Q: The target is a YgjP-like metallopeptidase domain-containing protein from Dethiobacter alkaliphilus: MSFEVIRTKRKTVALIINSEGELIVRAPLQTPNSYIEDLVIKKADWIRQTQERIRERNLLYPPLLCREGEWFPYLGQDYQLEFNDYTGQIRLNDDRLLVPHGIDDVKATMILWYKSKAKEVIVKRLDLYSKRLGLEYKAMRITNASRRWGSCSTKGTVNFSWRLVMCPLQVIDYVVIHELCHLKHHNHSQEFWQTVGEYMPDYQIHRKWLADNQRIMDILQ

The starting binder is a nanobody: EVQLVESGGGLVQPGGSLRLSCAASGFTILLYSMSWVRQAPGKGLEWVSYINYDGSRINYADSVKGRFTISRDNSKNTLYLQMNSLRAEDTASYYCARGGLFRQSLYVWGQGTLVTVSS

Here is the predicted structure of the unmutated complex.
Amino acid sequence: MSFEVIRTKRKTVALIINSEGELIVRAPLQTPNSYIEDLVIKKADWIRQTQERIRERNLLYPPLLCREGEWFPYLGQDYQLEFNDYTGQIRLNDDRLLVPHGIDDVKATMILWYKSKAKEVIVKRLDLYSKRLGLEYKAMRITNASRRWGSCSTKGTVNFSWRLVMCPLQVIDYVVIHELCHLKHHNHSQEFWQTVGEYMPDYQIHRKWLADNQRIMDILQ
Amino acid sequence: EVQLVESGGGLVQPGGSLRLSCAASGFTILLYSMSWVRQAPGKGLEWVSYINYDGSRINYADSVKGRFTISRDNSKNTLYLQMNSLRAEDTASYYCARGGLFRQSLYVWGQGTLVTVSS
């Protein structure tokens, strides 16, 4: 079993399996190699099972490296990355995602583009449903969350991962409605789900879609 | 269990027509892009056609443009391929597939239905 060791100022040894399935060991500066090797052997079943889960997941949604010809999701549709000299900014055209040549950090620029699109799209859907449902929110934020699609604070701030804008619009609407319903019900009680069902009777289809497609949270990090 | 079951294949003369169906079970196709892929005897897989979840984008391989029509009926949970003006080179097993990034996605495949175009 091969692995990389990164020694830093820390108190404990951590076993990390990255999105490519590579084992990385983060260890205190003076940790003996034998201790690390023994820990890896002790955790071998966990390592193998986690690597297999990641490998299976990556077959469905390979990580995006921001290379020419890769397909990027937006509103449930796939757009093929094309670098060009005739646009000054990232643009959608037909089935292409046009990106200007000469960008230093294409991934960071793509994430900023997704955040901008997320704010544009989600704010419109949020305001539509806030008015339709009579549920007033205090503030809206686009976040970098990679473990949840949205949240609602007790103070009435609704938060959405920029990654949500990759999903079909109907799925975005479900998450928007879900977070607005938290203005009435602060937990996932039967009453909460009854309220969601009143506003979106077919919500279970969208909930299942998110569960089956959770890998989207990880394809561009 | 998630399944895709193709039907409608058979023996047809050149110039003839067939309509393939793909019935999905264990999931709804409503929110998924769908594709047809074919494999001629002794050859590799060839992408044929793609339709996104709401039908707003449809693509065809150059070899079938103007002759084949992909469609979906989300209420019946079924994907279709209307094949007209069939040629001998269309002889293949045809597979329905659920995909998002369809050229790199091999999520769910059917068993295939054989189309033979022969005089």

Where does it sit?

A: Its CDR1 lies against the target helix bearing Ile205 and Trp209, CDR2 reaches target Gln77 and Asp78, and CDR3 meets target Tyr61 and Trp71. Numbering is sequential along each chain, without an antibody scheme. All structures and outcomes here come from computation, not measurement.

Q: What does the binder mutant Tyr53Asn + Phe102Asn + Ser105Phe do?

A: In CDR2, Tyr53 contacts target Leu75, Gly76 and Pro168; in CDR3, Phe102 lacks a steady partner and Ser105 grazes target Leu60. The combination is expected to enhance affinity and becomes the template, the design that further substitutions build on. The pose shifts: Asn53 hydrogen-bonds to target Gln77, Asn102 to the backbone of target Trp71, and Phe105 rests against target Pro62. Small amides may suit these strands, though no single substitution can be credited.

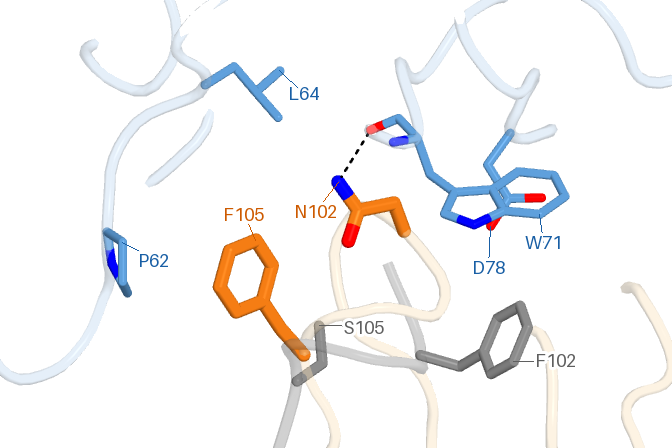
Phe102Asn and Ser105Phe (old side chains gray, new orange) by target Pro62, Trp71 and Asp78 (blue), with the old binder overlaid on the new pose. In every panel, a dashed line is a polar contact in that particular model; the discussion ignores those that don't recur across predictions.

Q: And Leu31Met + Tyr107Ala?

A: Leu31 in CDR1 touches target Gln170, Ile205, His206 and Trp209, and Tyr107 in CDR3 leans on target Tyr61. This pair is expected to enhance affinity and is carried forward. Met31 trades target Gln170 for Pro168 and adds a backbone hydrogen bond to target Trp209, while Ala107 makes no lasting contact. Binder Tyr32 switches its hydrogen bond from target Asn213 to Asp212. Either substitution might help CDR1 settle.

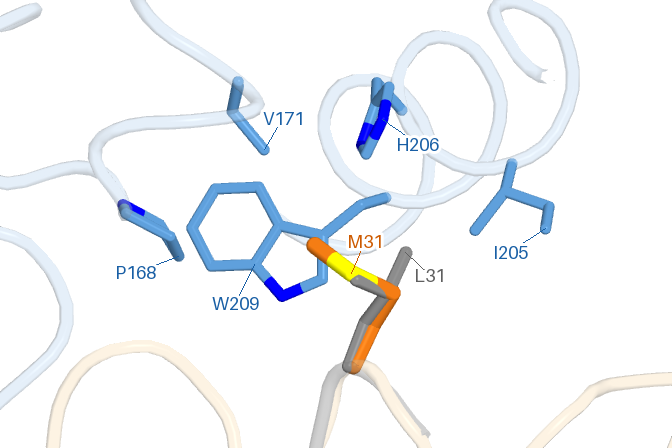
Leu31Met by target Pro168, Ile205, His206 and Trp209, with the old binder overlaid on the new pose.

Q: What about Leu101Phe?

A: Leu101 in CDR3 contacts target Pro73, Met166, Trp209 and Ile216, its backbone bonding to target Asn213. Enhanced affinity is expected, so the template takes this substitution. Phe101 keeps that bond and lies against target Arg215, Ile216 and Ile219; the broader ring probably covers this largely nonpolar patch better.

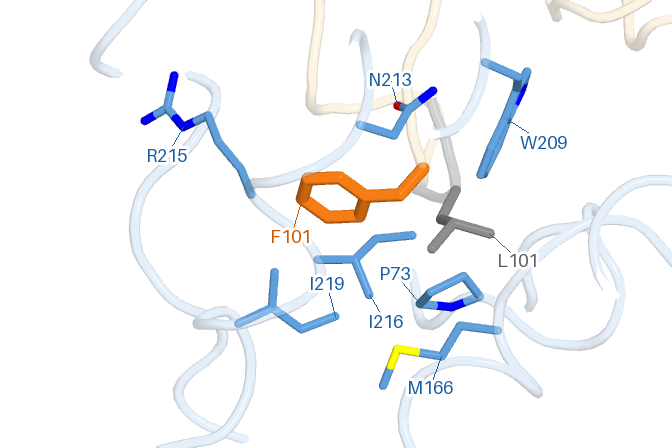
Leu101Phe among target Pro73, Trp209, Arg215, Ile216 and Ile219.

Q: How does Gly100Ala fare?

A: Gly100 in CDR3 only brushes target Asn213. Predicted affinity is essentially unchanged, and the template keeps glycine. Ala100 skims target Tyr61 and Asn213, suggesting that a methyl fits but adds little.

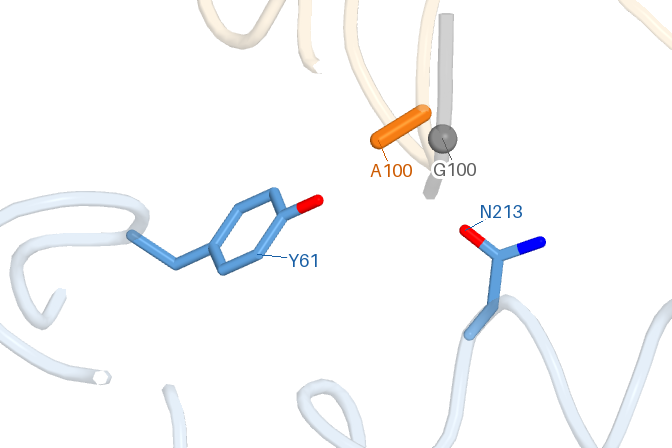
Gly100Ala beside target Tyr61 and Asn213.

Q: What happens with Tyr32Ala?

A: Tyr32 in CDR1 rests on target Trp209 and hydrogen-bonds to target Asp212. Alanine is expected to reduce affinity sharply, so the template stays. The binder can no longer be placed reliably, plausibly because a methyl replaces neither the ring nor the hydroxyl.

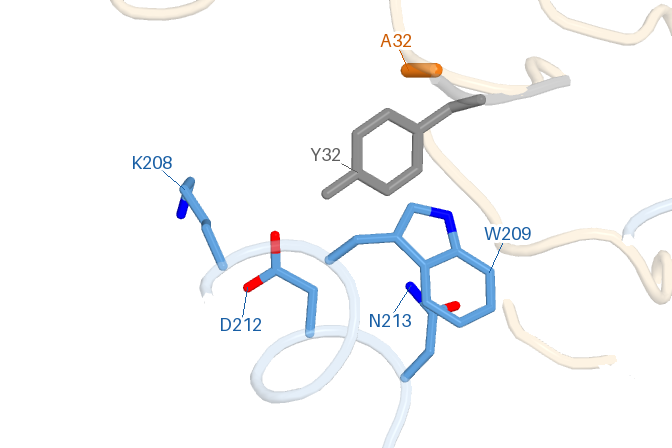
Tyr32Ala beside target Lys208, Trp209, Asp212 and Asn213.

Q: And Tyr50Arg + Phe101Ala + Leu106Phe?

A: Tyr50 in CDR2 grazes target Asp78, Phe101 covers the patch around target Ile216, and Leu106 in CDR3 has no steady partner. A large reduction in affinity is expected, and the mutant is dropped. Its pose is uncertain. Losing the Phe101 ring is a plausible cause, but the other substitutions may contribute.

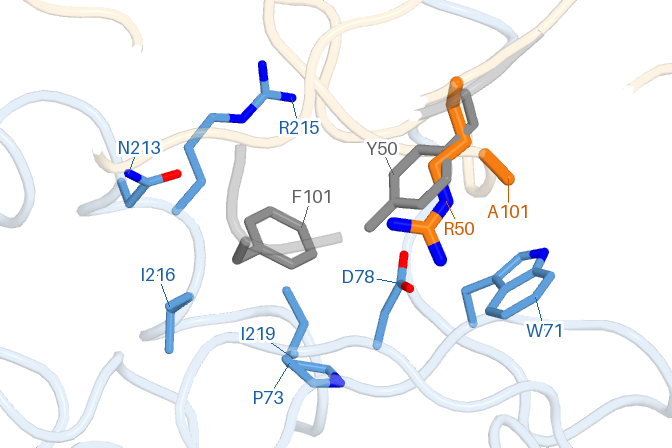
Phe101Ala and Tyr50Arg overlaid on the template's pose, near target Trp71, Asp78, Ile216 and Ile219.

Q: What does Gln104Asn do?

A: Gln104 in CDR3 lies against target Trp71 and hydrogen-bonds to its backbone. Shortening it is expected to enhance affinity, and this mutant becomes the template. Asn104 only brushes target Tyr61 and Trp71, but binder Phe101 gains packing against target Pro73 and Asn213. The shorter amide may let the loop seat better, outweighing the lost bond.

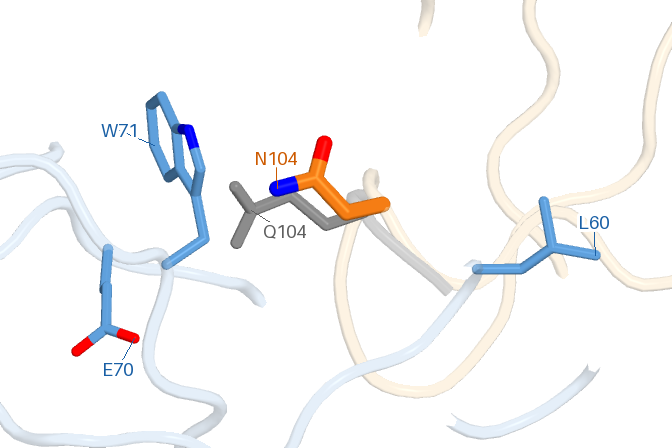
Gln104Asn near target Leu60, Glu70 and Trp71.

Q: How about Arg98Ile?

A: Arg98 in CDR3 forms a salt bridge with target Asp212, though it also sits near the positive target Lys208. Isoleucine is expected to reduce affinity greatly and is not kept. The binder adopts a different pose, with Ile98 against target Ile205. The salt bridge probably helps orient the binder despite the nearby like charge.

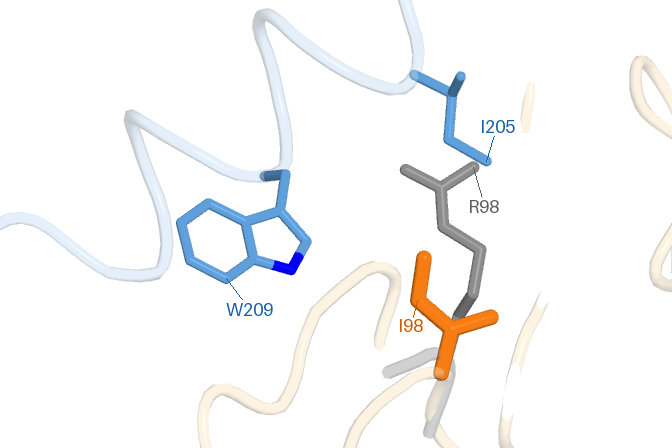
Arg98Ile by target Ile205 and Trp209, with the old binder overlaid on the new pose.

Q: And Tyr32Asp + Arg103Gly?

A: Tyr32 engages target Trp209 and Asp212. Arg103 in CDR3 lies along target Trp71 and holds target Asp78 through a salt bridge and a backbone hydrogen bond. Expected affinity falls steeply, leaving the template unchanged. No dependable pose emerges. Asp32 could repel target Asp212, while Gly103 removes a charge pairing and may loosen the loop.

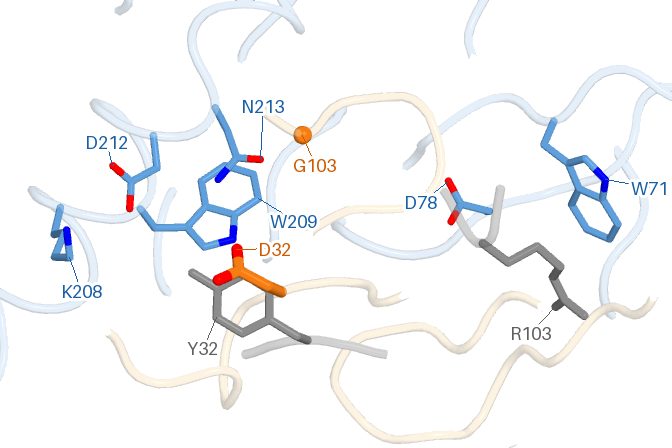
Tyr32Asp and Arg103Gly with target Trp71, Asp78, Trp209 and Asp212.

Q: What comes of Arg57Lys + Phe105Leu?

A: Arg57 in CDR2 hydrogen-bonds to the backbones of target Asp78 and Asp94 and rests against target Tyr79 and Asp95. Phe105 now contacts target Tyr61, Asn213 and Arg215. The pair is expected to reduce affinity markedly and is set aside. Lys57 loses both bonds, and Leu105 retains only target Tyr61. Charge alone may not replace arginine's branched hydrogen-bonding group, although the lost ring could matter too.

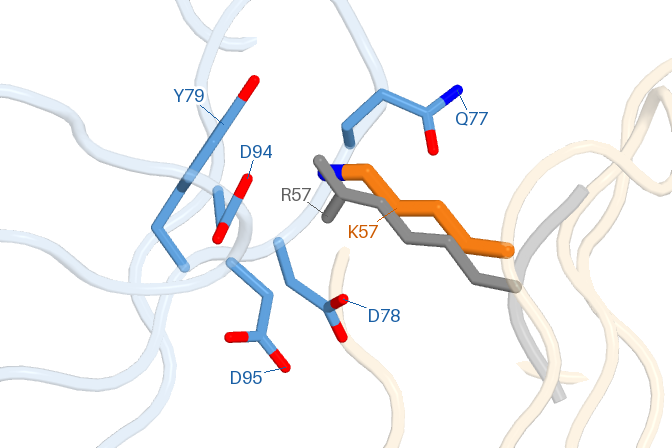
Arg57Lys among target Asp78, Tyr79, Asp94 and Asp95.

Q: And Arg57Met alone?

A: Arg57 bridges those same two stretches of target backbone. Much reduced affinity is expected, so arginine stays. Met57 still lies against target Tyr79 and Asp95 but makes neither hydrogen bond, suggesting that packing is insufficient here.

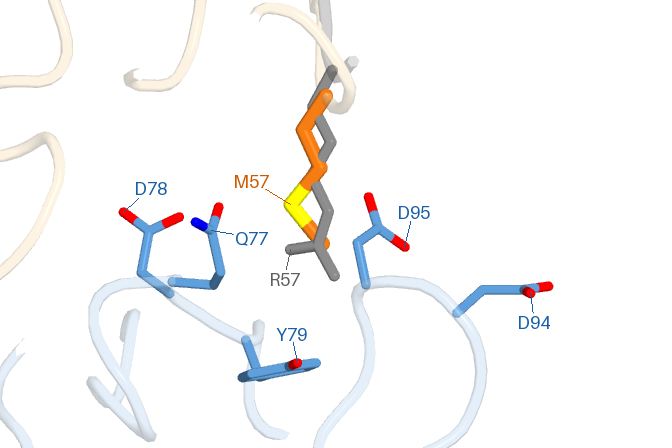
Arg57Met among target Asp78, Tyr79, Asp94 and Asp95.

Q: What about Gly100Pro?

A: Gly100 has just its light contact with target Asn213. Proline is expected to reduce affinity severely and is not adopted. It touches target Trp209, Asn213 and Ile216, and neighboring CDR3 residues gain contacts, but binder Asn52 and Asn53 lose their hydrogen bonds to target Gln77. Since alanine is tolerated, proline's rigid ring may be reshaping CDR3 at CDR2's expense.

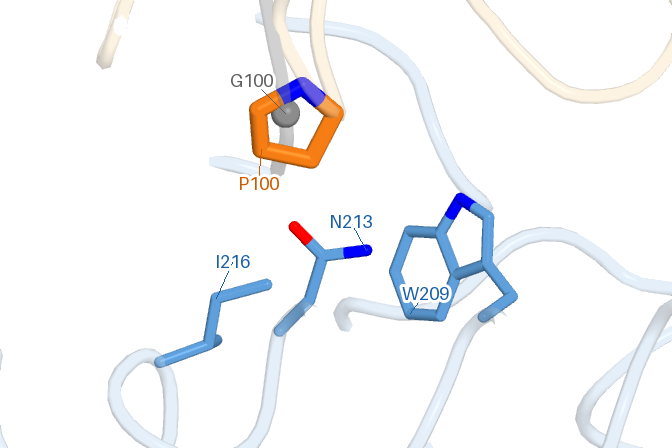
Gly100Pro beside target Trp209, Asn213 and Ile216.

Q: How does Tyr32Thr + Gly100Arg + Leu106Ile fare?

A: Tyr32 meets target Trp209 and Asp212, Gly100 skims target Asn213, and the Leu106 backbone now bonds to target Tyr61. Together the substitutions are expected to reduce affinity heavily, and the template stands. With no trustworthy pose, the cause is unclear: threonine may be too short, or arginine too bulky.

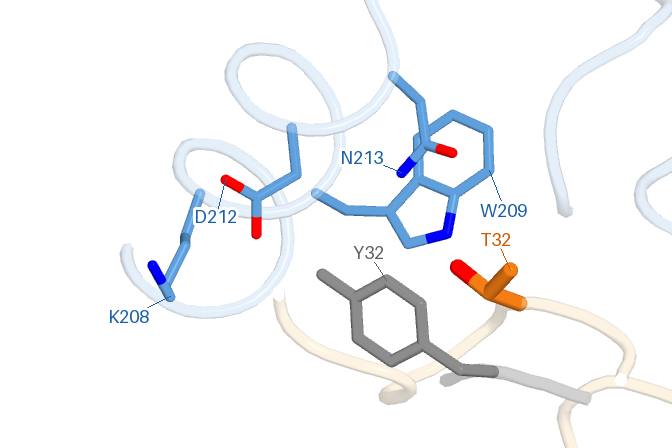
Tyr32Thr beside target Lys208, Trp209, Asp212 and Asn213.

Q: And Tyr32Ser?

A: Tyr32 offers its ring to target Trp209 and its hydroxyl to target Asp212. Serine is expected to reduce affinity greatly, so tyrosine remains. Ser32 finds no stable partner, and binder Asn102 and Arg103 lose packing against target Asp78. A hydroxyl apparently does little without the ring's reach and surface.

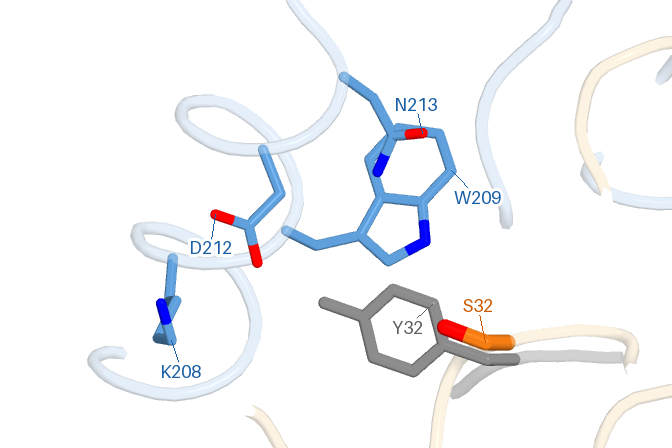
Tyr32Ser beside target Lys208, Trp209, Asp212 and Asn213.

Q: What does Met31Leu + Asp54Asn do?

A: Met31 nestles among target Pro168, Ile205, His206 and Trp209; Asp54 in CDR2 has no regular contact. Affinity is expected to stay about level, and the template is retained. Leu31 keeps all but target Pro168, and Asn54 remains unengaged. Either hydrophobic residue seems acceptable at binder position 31.

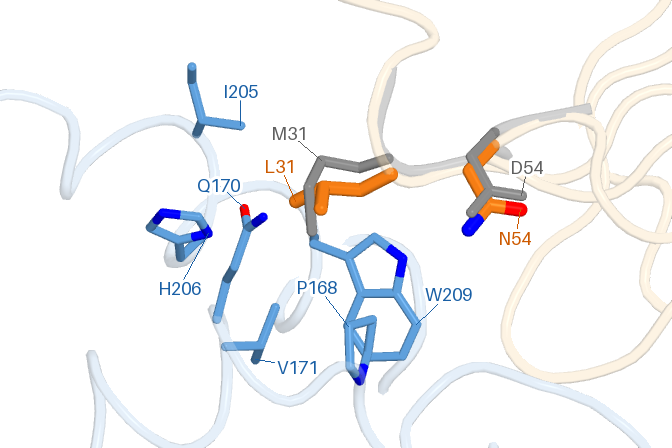
Met31Leu and Asp54Asn with target Pro168, Ile205, His206 and Trp209.

Q: How about Tyr32Gln + Arg103Asp?

A: Tyr32 contacts target Trp209 and Asp212, and Arg103 contacts target Trp71 and Asp78. The prediction is a steep reduction in affinity, and neither substitution is kept. The binder's placement becomes unreliable. Gln32 lacks an aromatic face and Asp103 could repel target Asp78, but their effects cannot be separated.

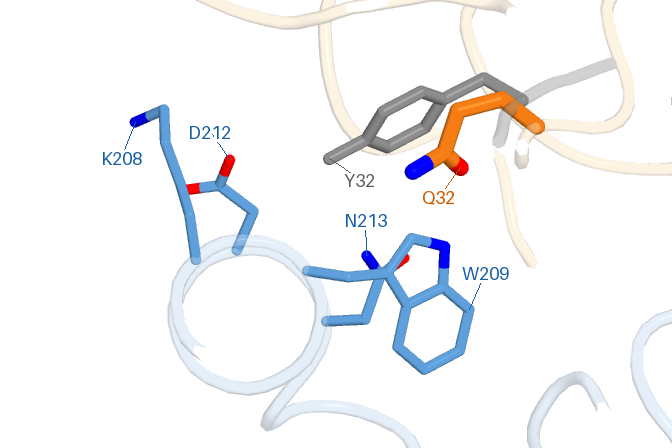
Tyr32Gln beside target Lys208, Trp209, Asp212 and Asn213.

Q: And Asn52Asp + Arg57Tyr?

A: Asn52 in CDR2 hydrogen-bonds to target Gln77, and Arg57 to the target backbone at Asp78 and Asp94. This mutant is expected to reduce affinity sharply and does not replace the template. No convincing pose is found. Adding a negative charge while removing a positive one probably suits this acidic region poorly.

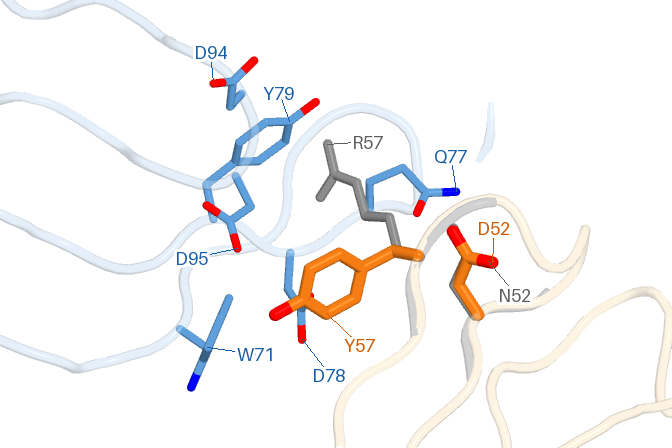
Arg57Tyr and Asn52Asp overlaid on the template's pose, near target Gln77, Asp78, Asp94 and Asp95.

Q: Which design comes out best overall?

A: The template carrying Leu31Met + Tyr53Asn + Leu101Phe + Phe102Asn + Gln104Asn + Ser105Phe + Tyr107Ala: EVQLVESGGGLVQPGGSLRLSCAASGFTILMYSMSWVRQAPGKGLEWVSYINNDGSRINYADSVKGRFTISRDNSKNTLYLQMNSLRAEDTASYYCARGGFNRNFLAVWGQGTLVTVSS

Its interface is modelled with confidence, and these substitutions together are expected to enhance affinity greatly over the start.

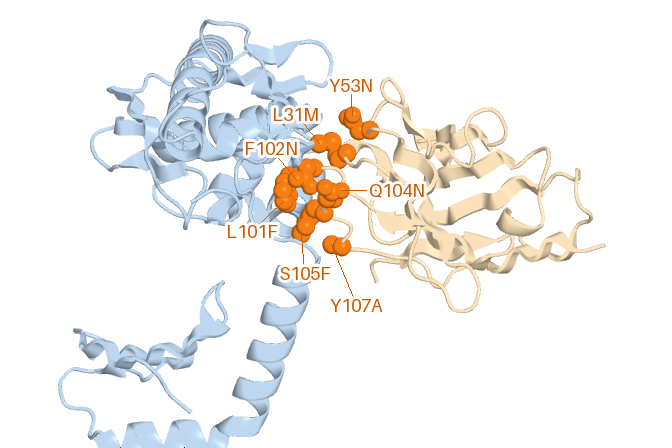
The final complex, with the target pale blue, the binder pale orange and side chains differing from the start as orange spheres.

Q: What does this target want from a binder?

A: Along the target helix, the predictions favor binder Tyr32 against target Trp209 and Asp212, binder Arg98 paired with that same aspartate, and methionine or leucine at binder position 31. Phenylalanine is preferred to leucine at binder position 101, facing target Pro73, Ile216 and Ile219.

Across the strands and the acidic loop, they favor hydrogen-bond donors and positive charge: binder Asn52 and Asn53 at target Gln77, binder Arg57 on the target backbone, and binder Asn102 and Arg103 at target Trp71 and Asp78. The favored CDR3 also has glycine or alanine at 100, the shorter amide at 104, and Phe105 beside target Tyr61. Support for binder positions 52, 53, 102, 103 and 105 rests on contacts and combined substitutions, so it is less certain.

The predictions argue against shrinking binder Tyr32, making binder Arg57 or Arg98 nonpolar, placing acidic side chains near the target's aspartates, and putting proline at binder position 100, where new contacts come with lost hydrogen bonds elsewhere.